Reading mutations in a nanobody against a HicB-like antitoxin

The target is a HicB-like antitoxin domain-containing protein from the Patescibacteria group.

Target sequence: MELNLSYSLPVTIFKEGDAFVAYSPALDLSTAGLSEQDAKRMFEEATQLFFEELAEMGTTESVLTDLGWEKEAGVFQPPMVVQQSMMQVRV

Starting nanobody, numbered sequentially along the chain: QVQLVESGGGLVQAGGSLRLSCAASGFTSRIIFEWWYRQAPGKEREWVAAISGRKGRTWYADSVKGRFTISRDNAKNTVYLQMNSLKPEDTAVYYCNVDSIDGYGEQYNYWGQGTQVTVSA

Structure prediction before any mutation:
């Protein structure tokens, strides 16, 4: 098996209007929910469907490689998160 | 080409019921969520209900819980919104929305044209 049963992925939840949006750069995948908790639950389900579609299409390796995942001992690992922070930028 | 077509809107008195339909066609990607949104004049579009493409799990906005039911007929590739105990505050254009993922991991979002629901006092 080239995948673990589960992964700990970086997810940012932010507000867009009245909705909560969950996004992970590890998958380049987002979902929305009616609450923060719903956004998390919908993101978990969307992640399962993401991997199911890749498996059905036979594209898991190519898509994950393009997202920066690497195999270690035959198992894909997500990109390493080194830091997350809020940065002040001037426009 | 992907198409979403809403129907079933109209004028109804308060306390009445309507059933909206969203017929989907032309998808070659995996549907992950199907949504109903609404937008009243002068207001931002708001989420009303959602259904998962995998297990049929459902979510509702607090303002419609207990009154609205989202469901799916896979044979017709159609999502429904059953709206009961309608209130004047439910007056809006209702939109169908689909979120999908293709075999390249790309995410797409599609909107229907909308159907008007008007609830008179």
């Amino acid at each position: 098996m080239e995948l673990n049963l589960s992964y700990s992925l970086p997810v940012t939840i932010f507000k867009e209007g009245d909705a909560f949006v969950a996004y992970s750069p590890a998958l380049d995948l987002s979902t929305a929910g009616l609450s923060e908790q719903d956004a998390k639950r919908m993101f978990e389900e969307a992640t399962q469907l993401f991997f199911e579609e890749l498996a059905e299409m036979g594209t898991t390796e190519s898509v994950l490689t393009d997202l920066g995942w690497e195999k270690e001992a035959g198992v894909f690992q997500p990109p390493m998160v080194v830091q997350q922070s809020m940065m002040q930028v001037r426009v | 080409q992907v198409q979403l077509v809403e129907s079933g809107g109209g004028l109804v008195q308060a306390g009445g019921s309507l059933r909206l339909s969203c017929a989907a066609s032309g998808f070659t990607s995996r549907i992950i969520f199907e949504w109903w949104y609404r937008q009243a004049p002068g207001k931002e579009r708001e989420w009303v209900a959602a259904i998962s493409g995998r297990k049929g799990r459902t979510w509702y906005a607090d303002s419609v819980k207990g009154r609205f039911t989202i469901s799916r007929d896979n044979a017709k590739n159609t999502v429904y919104l059953q709206m009961n105990s309608l209130k004047p505050e439910d007056t809006a254009v209702y939109y169908c929305n689909v979120d999908s993922i293709d075999g390249y991991g790309e995410q797409y979002n599609y909107w229907g044209q909308g159907t008007q629901v008007t609830v008179s006092a």

All structures and binding outcomes here are computed predictions, not measurements.

1. Q: Is predicted binding preserved when the binder's CDR2 takes serine 52 to asparagine and arginine 57 to tyrosine? A: No, it's reduced, and the starting design remains the parent. Tyr57 removes a positive charge near the target's Arg41 and rests against its Glu45. However, Asn52 loses serine's hydrogen bond to Glu45, and the binder's Arg30 stops packing against target Leu49 and Glu52. These losses may outweigh the relief of repulsion.

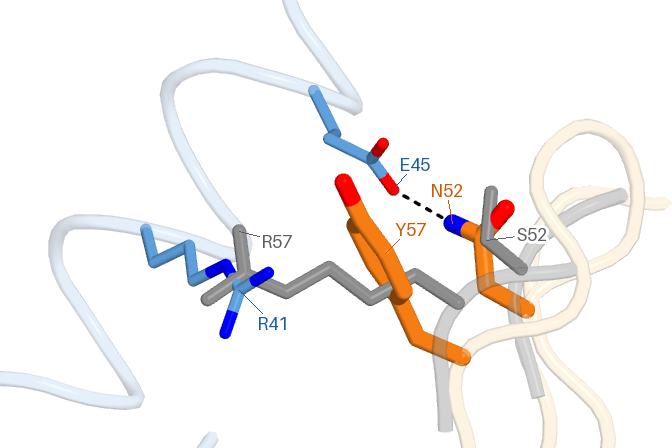
Arginine 57 to tyrosine and serine 52 to asparagine, with old side chains gray, new ones orange, and target Arg41 and Glu45 blue. Throughout, dashed lines are the polar contacts of just the one model drawn; only those that persist from model to model count as bonds in the text.

2. Q: Is glycine 103 to leucine, in CDR3, harmful or helpful? A: Very harmful, the model suggests, so the parent stays. The backbone of Gly103 hydrogen-bonds to the target's Thr59, whereas the variant has no reliable placement on the target. Glycine allows close approaches and unusual backbone angles, either of which leucine could prevent.

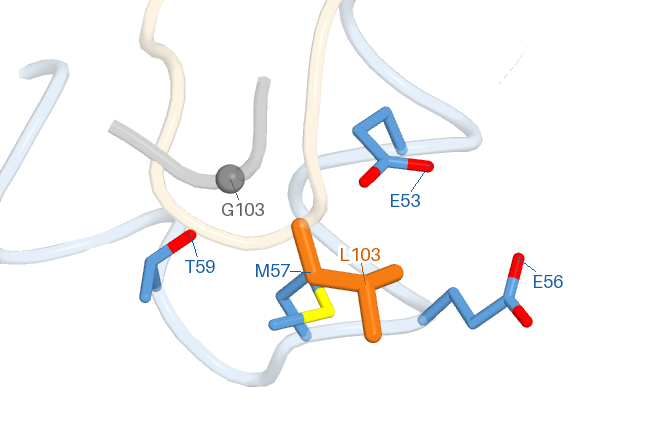
Glycine 103 to leucine, laid onto the parent's pose, near target Glu53, Glu56, Met57 and Thr59.

3. Q: What's the predicted effect of CDR3's glycine 105 to phenylalanine? A: Negative, strongly so, and the mutation is dropped. Gly105 only grazes the target's Phe50, Leu54 and Val63. An aromatic ring might seem suited to such hydrophobic neighbors, yet no trustworthy complex emerges. The loop probably needs glycine's small size or flexibility.

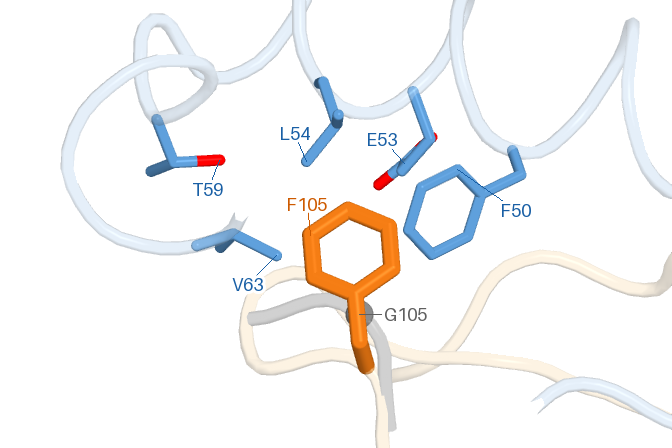
Glycine 105 to phenylalanine, near target Phe50, Leu54 and Val63.

4. Q: Is modelled binding preserved with isoleucine 101 to alanine in CDR3? A: No, it's greatly reduced, and the parent stands. Ile101 lies against the target's Leu29 and Phe50, and with alanine the binding mode becomes uncertain. A lone methyl group presumably cannot cover this hydrophobic patch.

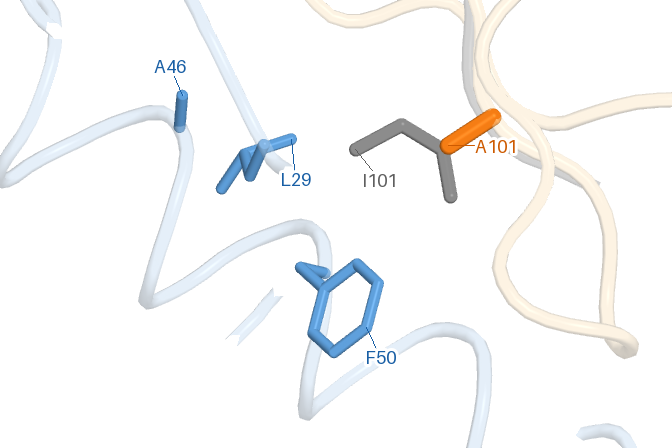
Isoleucine 101 to alanine, near target Leu29, Ala46 and Phe50.

5. Q: Are arginine 54 to isoleucine and tryptophan 59 to glutamine, both in CDR2, harmful or helpful? A: Helpful, by prediction, and this variant becomes the parent. Ile54 gives up arginine's salt bridge to the target's Glu52, but keeps contact with Leu49 and adds Gln48. Gln59 meets target Asp38 and Met42, as tryptophan did. Elsewhere, the binder's Ser52 gains target Met42 while its Trp35 loses it, and its Tyr104 reaches target Thr59. Nonpolar packing may suit position 54, though neither mutation can be credited alone.

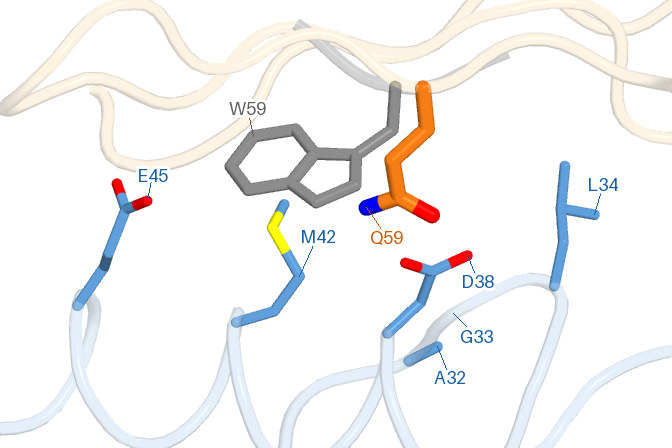
Tryptophan 59 to glutamine, near target Leu34, Asp38 and Met42.

6. Q: What's the computed effect of lysine 55 to glycine with arginine 57 to serine, in CDR2? A: Positive, and both are carried forward. Lys55 hardly touches the target's Glu45, and Gly55 makes no lasting contact. In the parent, Arg57 forms a salt bridge with Glu45 but sits near the target's like-charged Arg41. Ser57 hydrogen-bonds to both, and the binder's Ile32 gains contact with target Ala46. A small, neutral hydroxyl plausibly fits better beside these opposite charges, although the glycine may contribute.

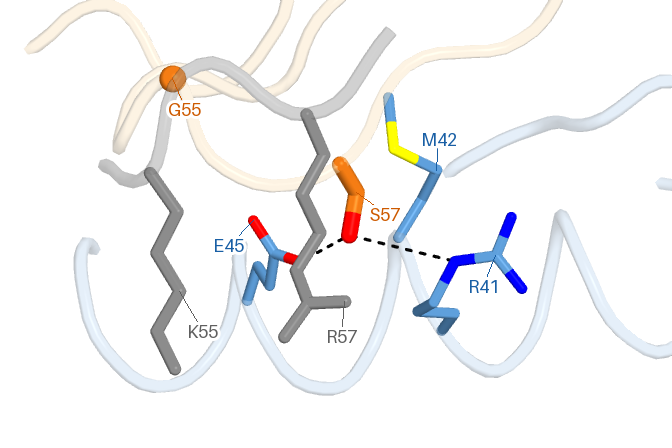
Arginine 57 to serine and lysine 55 to glycine, near target Arg41, Met42 and Glu45.

7. Q: Is predicted binding preserved with tryptophan 35 to isoleucine in CDR1? A: Preserved and improved, making this the new parent. Trp35 leans on the target's Ala32, whereas Ile35 has no consistent partner, and the binder's Ser57 loses a hydrogen bond to target Glu45, though a backbone one remains. These contacts do not explain the gain.

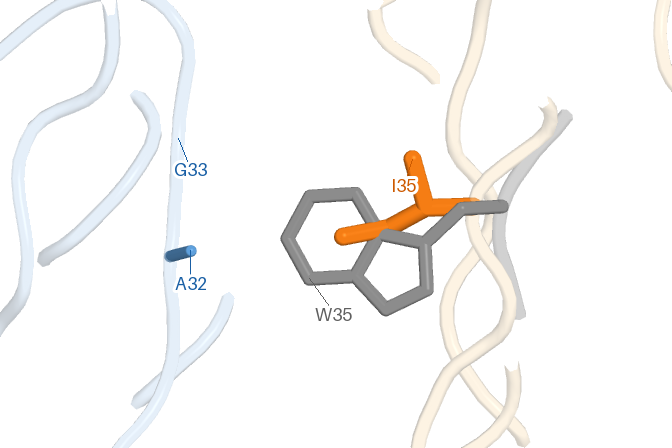
Tryptophan 35 to isoleucine, near target Ala32 and Gly33.

8. Q: Is isoleucine 31 to valine in CDR1, with serine 57 to alanine in CDR2, harmful or helpful? A: Harmful, the prediction says, and neither is kept. Either residue at position 31 merely brushes the target's Leu49. Ser57 packs against target Arg41 and makes a backbone hydrogen bond to Glu45, while Ala57 retains only a faint touch on Arg41. The binder's Ile101 also loses target Leu29. Position 57 looks the likelier cause, but it is not isolated.

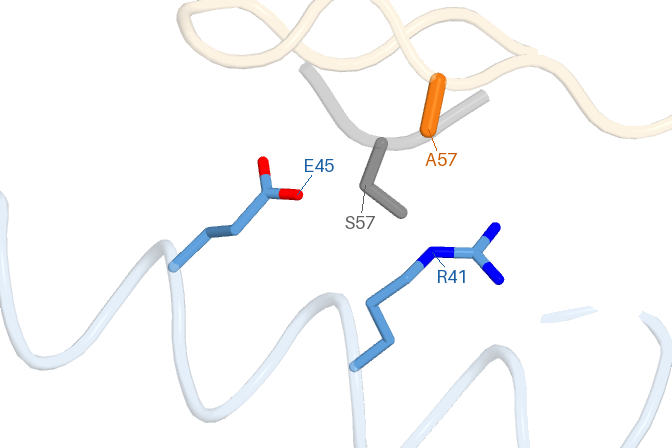
Serine 57 to alanine, near target Arg41 and Glu45.

9. Q: What's the modelled effect, of phenylalanine 33 to leucine in CDR1 with isoleucine 101 to valine in CDR3? A: Negative, by a wide margin, so the parent is unchanged. Phe33 covers the target's Thr31 and Met42, and Ile101 its Leu29, Phe50 and Glu53. Both replacements are hydrophobic but smaller, and the model cannot settle on a complex. Size probably matters at one or both positions.

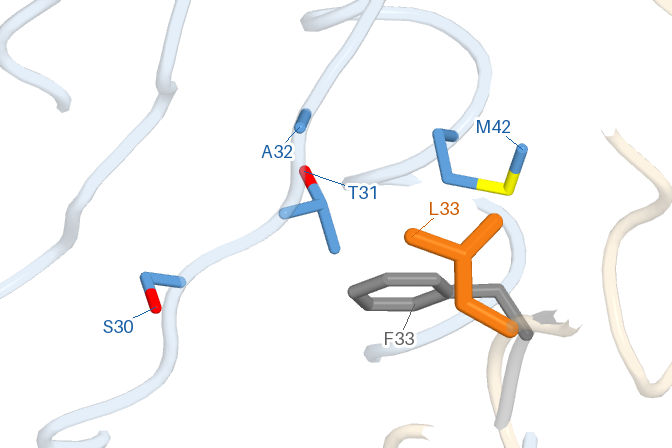
Phenylalanine 33 to leucine, laid onto the parent's pose, near target Thr31 and Met42.

10. Q: Is computed binding preserved when CDR2 takes isoleucine 51 to lysine and serine 52 to isoleucine? A: No, it falls sharply, and the pair is discarded. In the parent, Ile51 scarcely reaches the target's Met42, and Ser52 hydrogen-bonds to its Glu45. The variant has no dependable pose. Isoleucine lacks serine's hydroxyl, and lysine may put a charge where the nanobody's own fold prefers a nonpolar group.

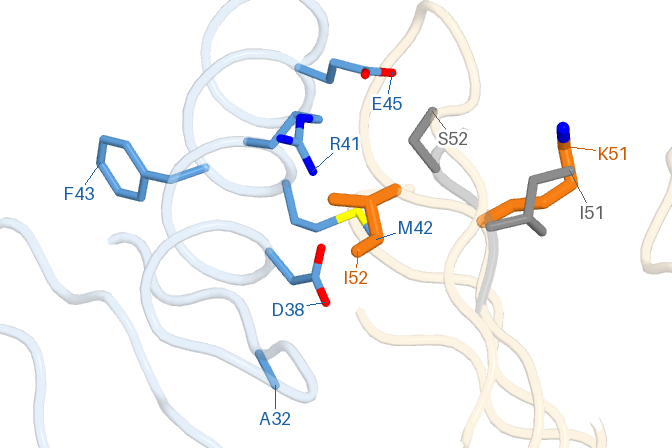
Serine 52 to isoleucine and isoleucine 51 to lysine, laid onto the parent's pose, near target Arg41, Met42 and Glu45.

11. Q: Are glycine 53 to tryptophan in CDR2 and tyrosine 104 to isoleucine in CDR3 harmful or helpful? A: Very harmful, by prediction, and the parent stays. Before and after, position 53 only skims the target's Leu49, and position 104 its Val63. The binder's Ser57 rearranges its hydrogen bonds, and its Glu106 comes near the target's Asp28. That repulsion may hurt, but the contacts hardly account for so large a drop.

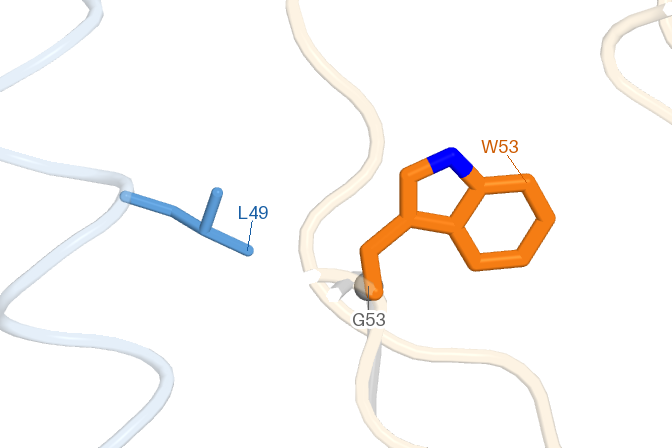
Glycine 53 to tryptophan, near target Leu49.

12. Q: What's the predicted effect of glutamine 59 to tyrosine in CDR2 with glycine 105 to valine in CDR3? A: Negative, heavily so, and neither is adopted. The parent's Gln59 hydrogen-bonds to the backbone of target Leu34 and packs against Asp38, while Gly105 lightly meets target Phe50, Leu54 and Val63. The variant's placement is unresolved. Position 59 has already accommodated tryptophan, whereas replacing Gly105 alone was damaging, so valine is the stronger suspect.

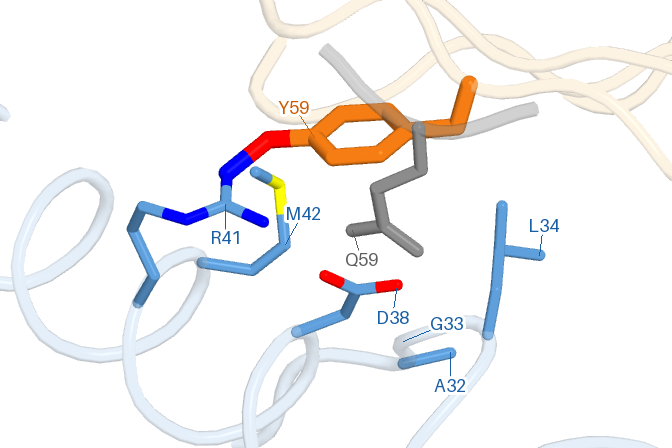
Glutamine 59 to tyrosine, near target Leu34, Asp38 and Met42.

13. Q: Is modelled binding preserved with serine 52 to leucine and glycine 53 to aspartate in CDR2? A: No, it's much reduced, and the parent holds. Leu52 packs against the target's Met42 and Glu45 but forfeits the hydrogen bond to Glu45. Asp53 loses glycine's slight touch on target Leu49 and brings negative charge toward an acidic helix, which may be unfavorable. The binder's Arg30 also loses its salt bridge to target Glu56.

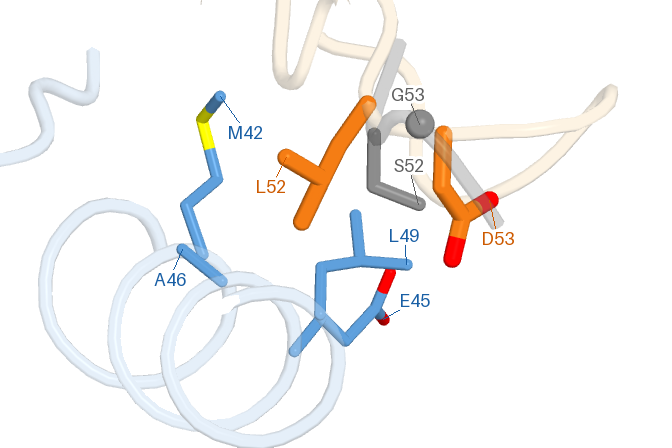
Serine 52 to leucine and glycine 53 to aspartate, near target Met42, Glu45 and Leu49.

14. Q: Is isoleucine 54 to arginine in CDR2, with isoleucine 101 to leucine in CDR3, harmful or helpful? A: Harmful, the model suggests, so both isoleucines stay. Like isoleucine, Arg54 packs against the target's Glu45 and Leu49, and it adds hydrogen bonds to Glu45 and Gln48 and a salt bridge to Glu52. Leu101 keeps target Leu29 and Phe50 but loses Glu53, and the binder's Ser57 loses its backbone bond to target Glu45. The new polar contacts may not repay the cost of shedding water, or leucine's shape may fit less well.

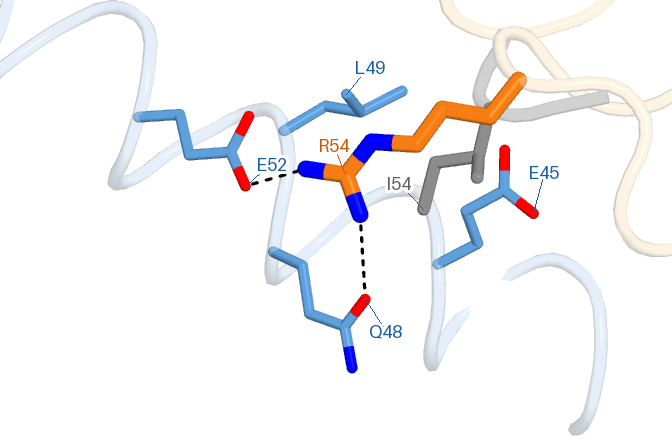
Isoleucine 54 to arginine, near target Glu45, Gln48, Leu49 and Glu52.

15. Q: What's the computed effect of serine 52 to arginine with glycine 53 to leucine in CDR2? A: Negative, severely so, and the pair is set aside. Ser52 bonds to the target's Glu45 and Gly53 grazes its Leu49, but the variant yields no convincing arrangement. Although arginine complements glutamate and leucine suits leucine, this turn probably lacks room for the added bulk.

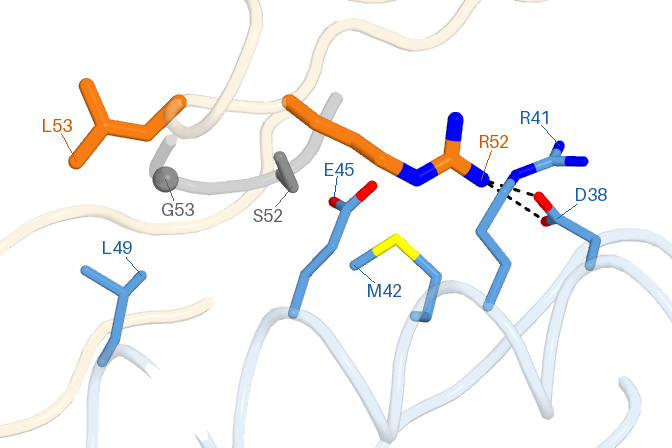
Serine 52 to arginine and glycine 53 to leucine, near target Arg41, Glu45 and Leu49.

16. Q: Is predicted binding preserved with threonine 28 to arginine in CDR1? A: Yes, essentially preserved, and the parent is retained. Both residues have only marginal contact with the target's Glu53, while the binder's Ser57 regains a hydrogen bond to target Glu45. Position 28 seems too peripheral for its charge to matter.

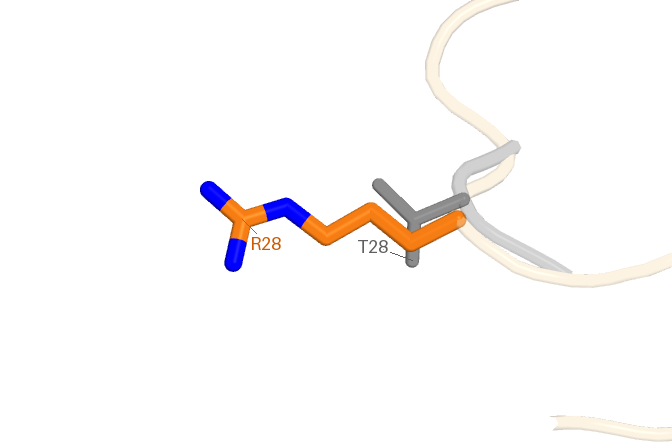
Threonine 28 to arginine, with no target residue close enough to be drawn.

The best design is variant 7, which carries Ile35, Ile54, Gly55, Ser57 and Gln59. It is predicted to bind far better than the starting nanobody, with a confidently modelled interface.

Final sequence: QVQLVESGGGLVQAGGSLRLSCAASGFTSRIIFEIWYRQAPGKEREWVAAISGIGGSTQYADSVKGRFTISRDNAKNTVYLQMNSLKPEDTAVYYCNVDSIDGYGEQYNYWGQGTQVTVSA

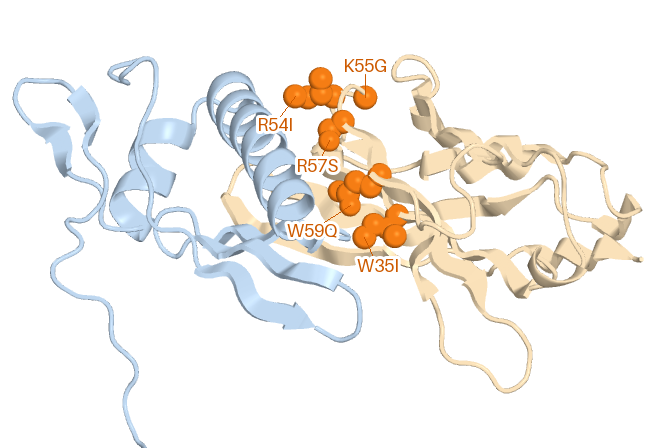
The final complex, with the target pale blue, the binder pale orange and the mutated side chains as orange spheres.

So what does this target want? The predictions favor well-fitted hydrophobic side chains: the binder's Ile101 against target Leu29 and Phe50, Phe33 against Thr31 and Met42, and Ile54 against Gln48 and Leu49. They favor small polar residues, Ser52 and Ser57, facing the target's Glu45 and Arg41, with Gln59 bonding to the backbone of its Leu34. Apart from Ile101, these preferences rest on paired mutations. Isoleucine is also favored over tryptophan at binder position 35, for unclear reasons.

Other interface residues go untested: the binder's Arg30 pairs with target Glu52, Glu53 and Glu56, its Ile32 covers Ala46 and Leu49, its framework Trp47 lies on Ala19 and Ala32 to Leu34, and its Gln107 bonds to the backbone of Ser30.

On the binder, the predictions argue against replacing Gly103 or Gly105 with bulky residues, shrinking Ile101, or enlarging Ser52 and Gly53. An extra salt bridge does not by itself promise better modelled binding.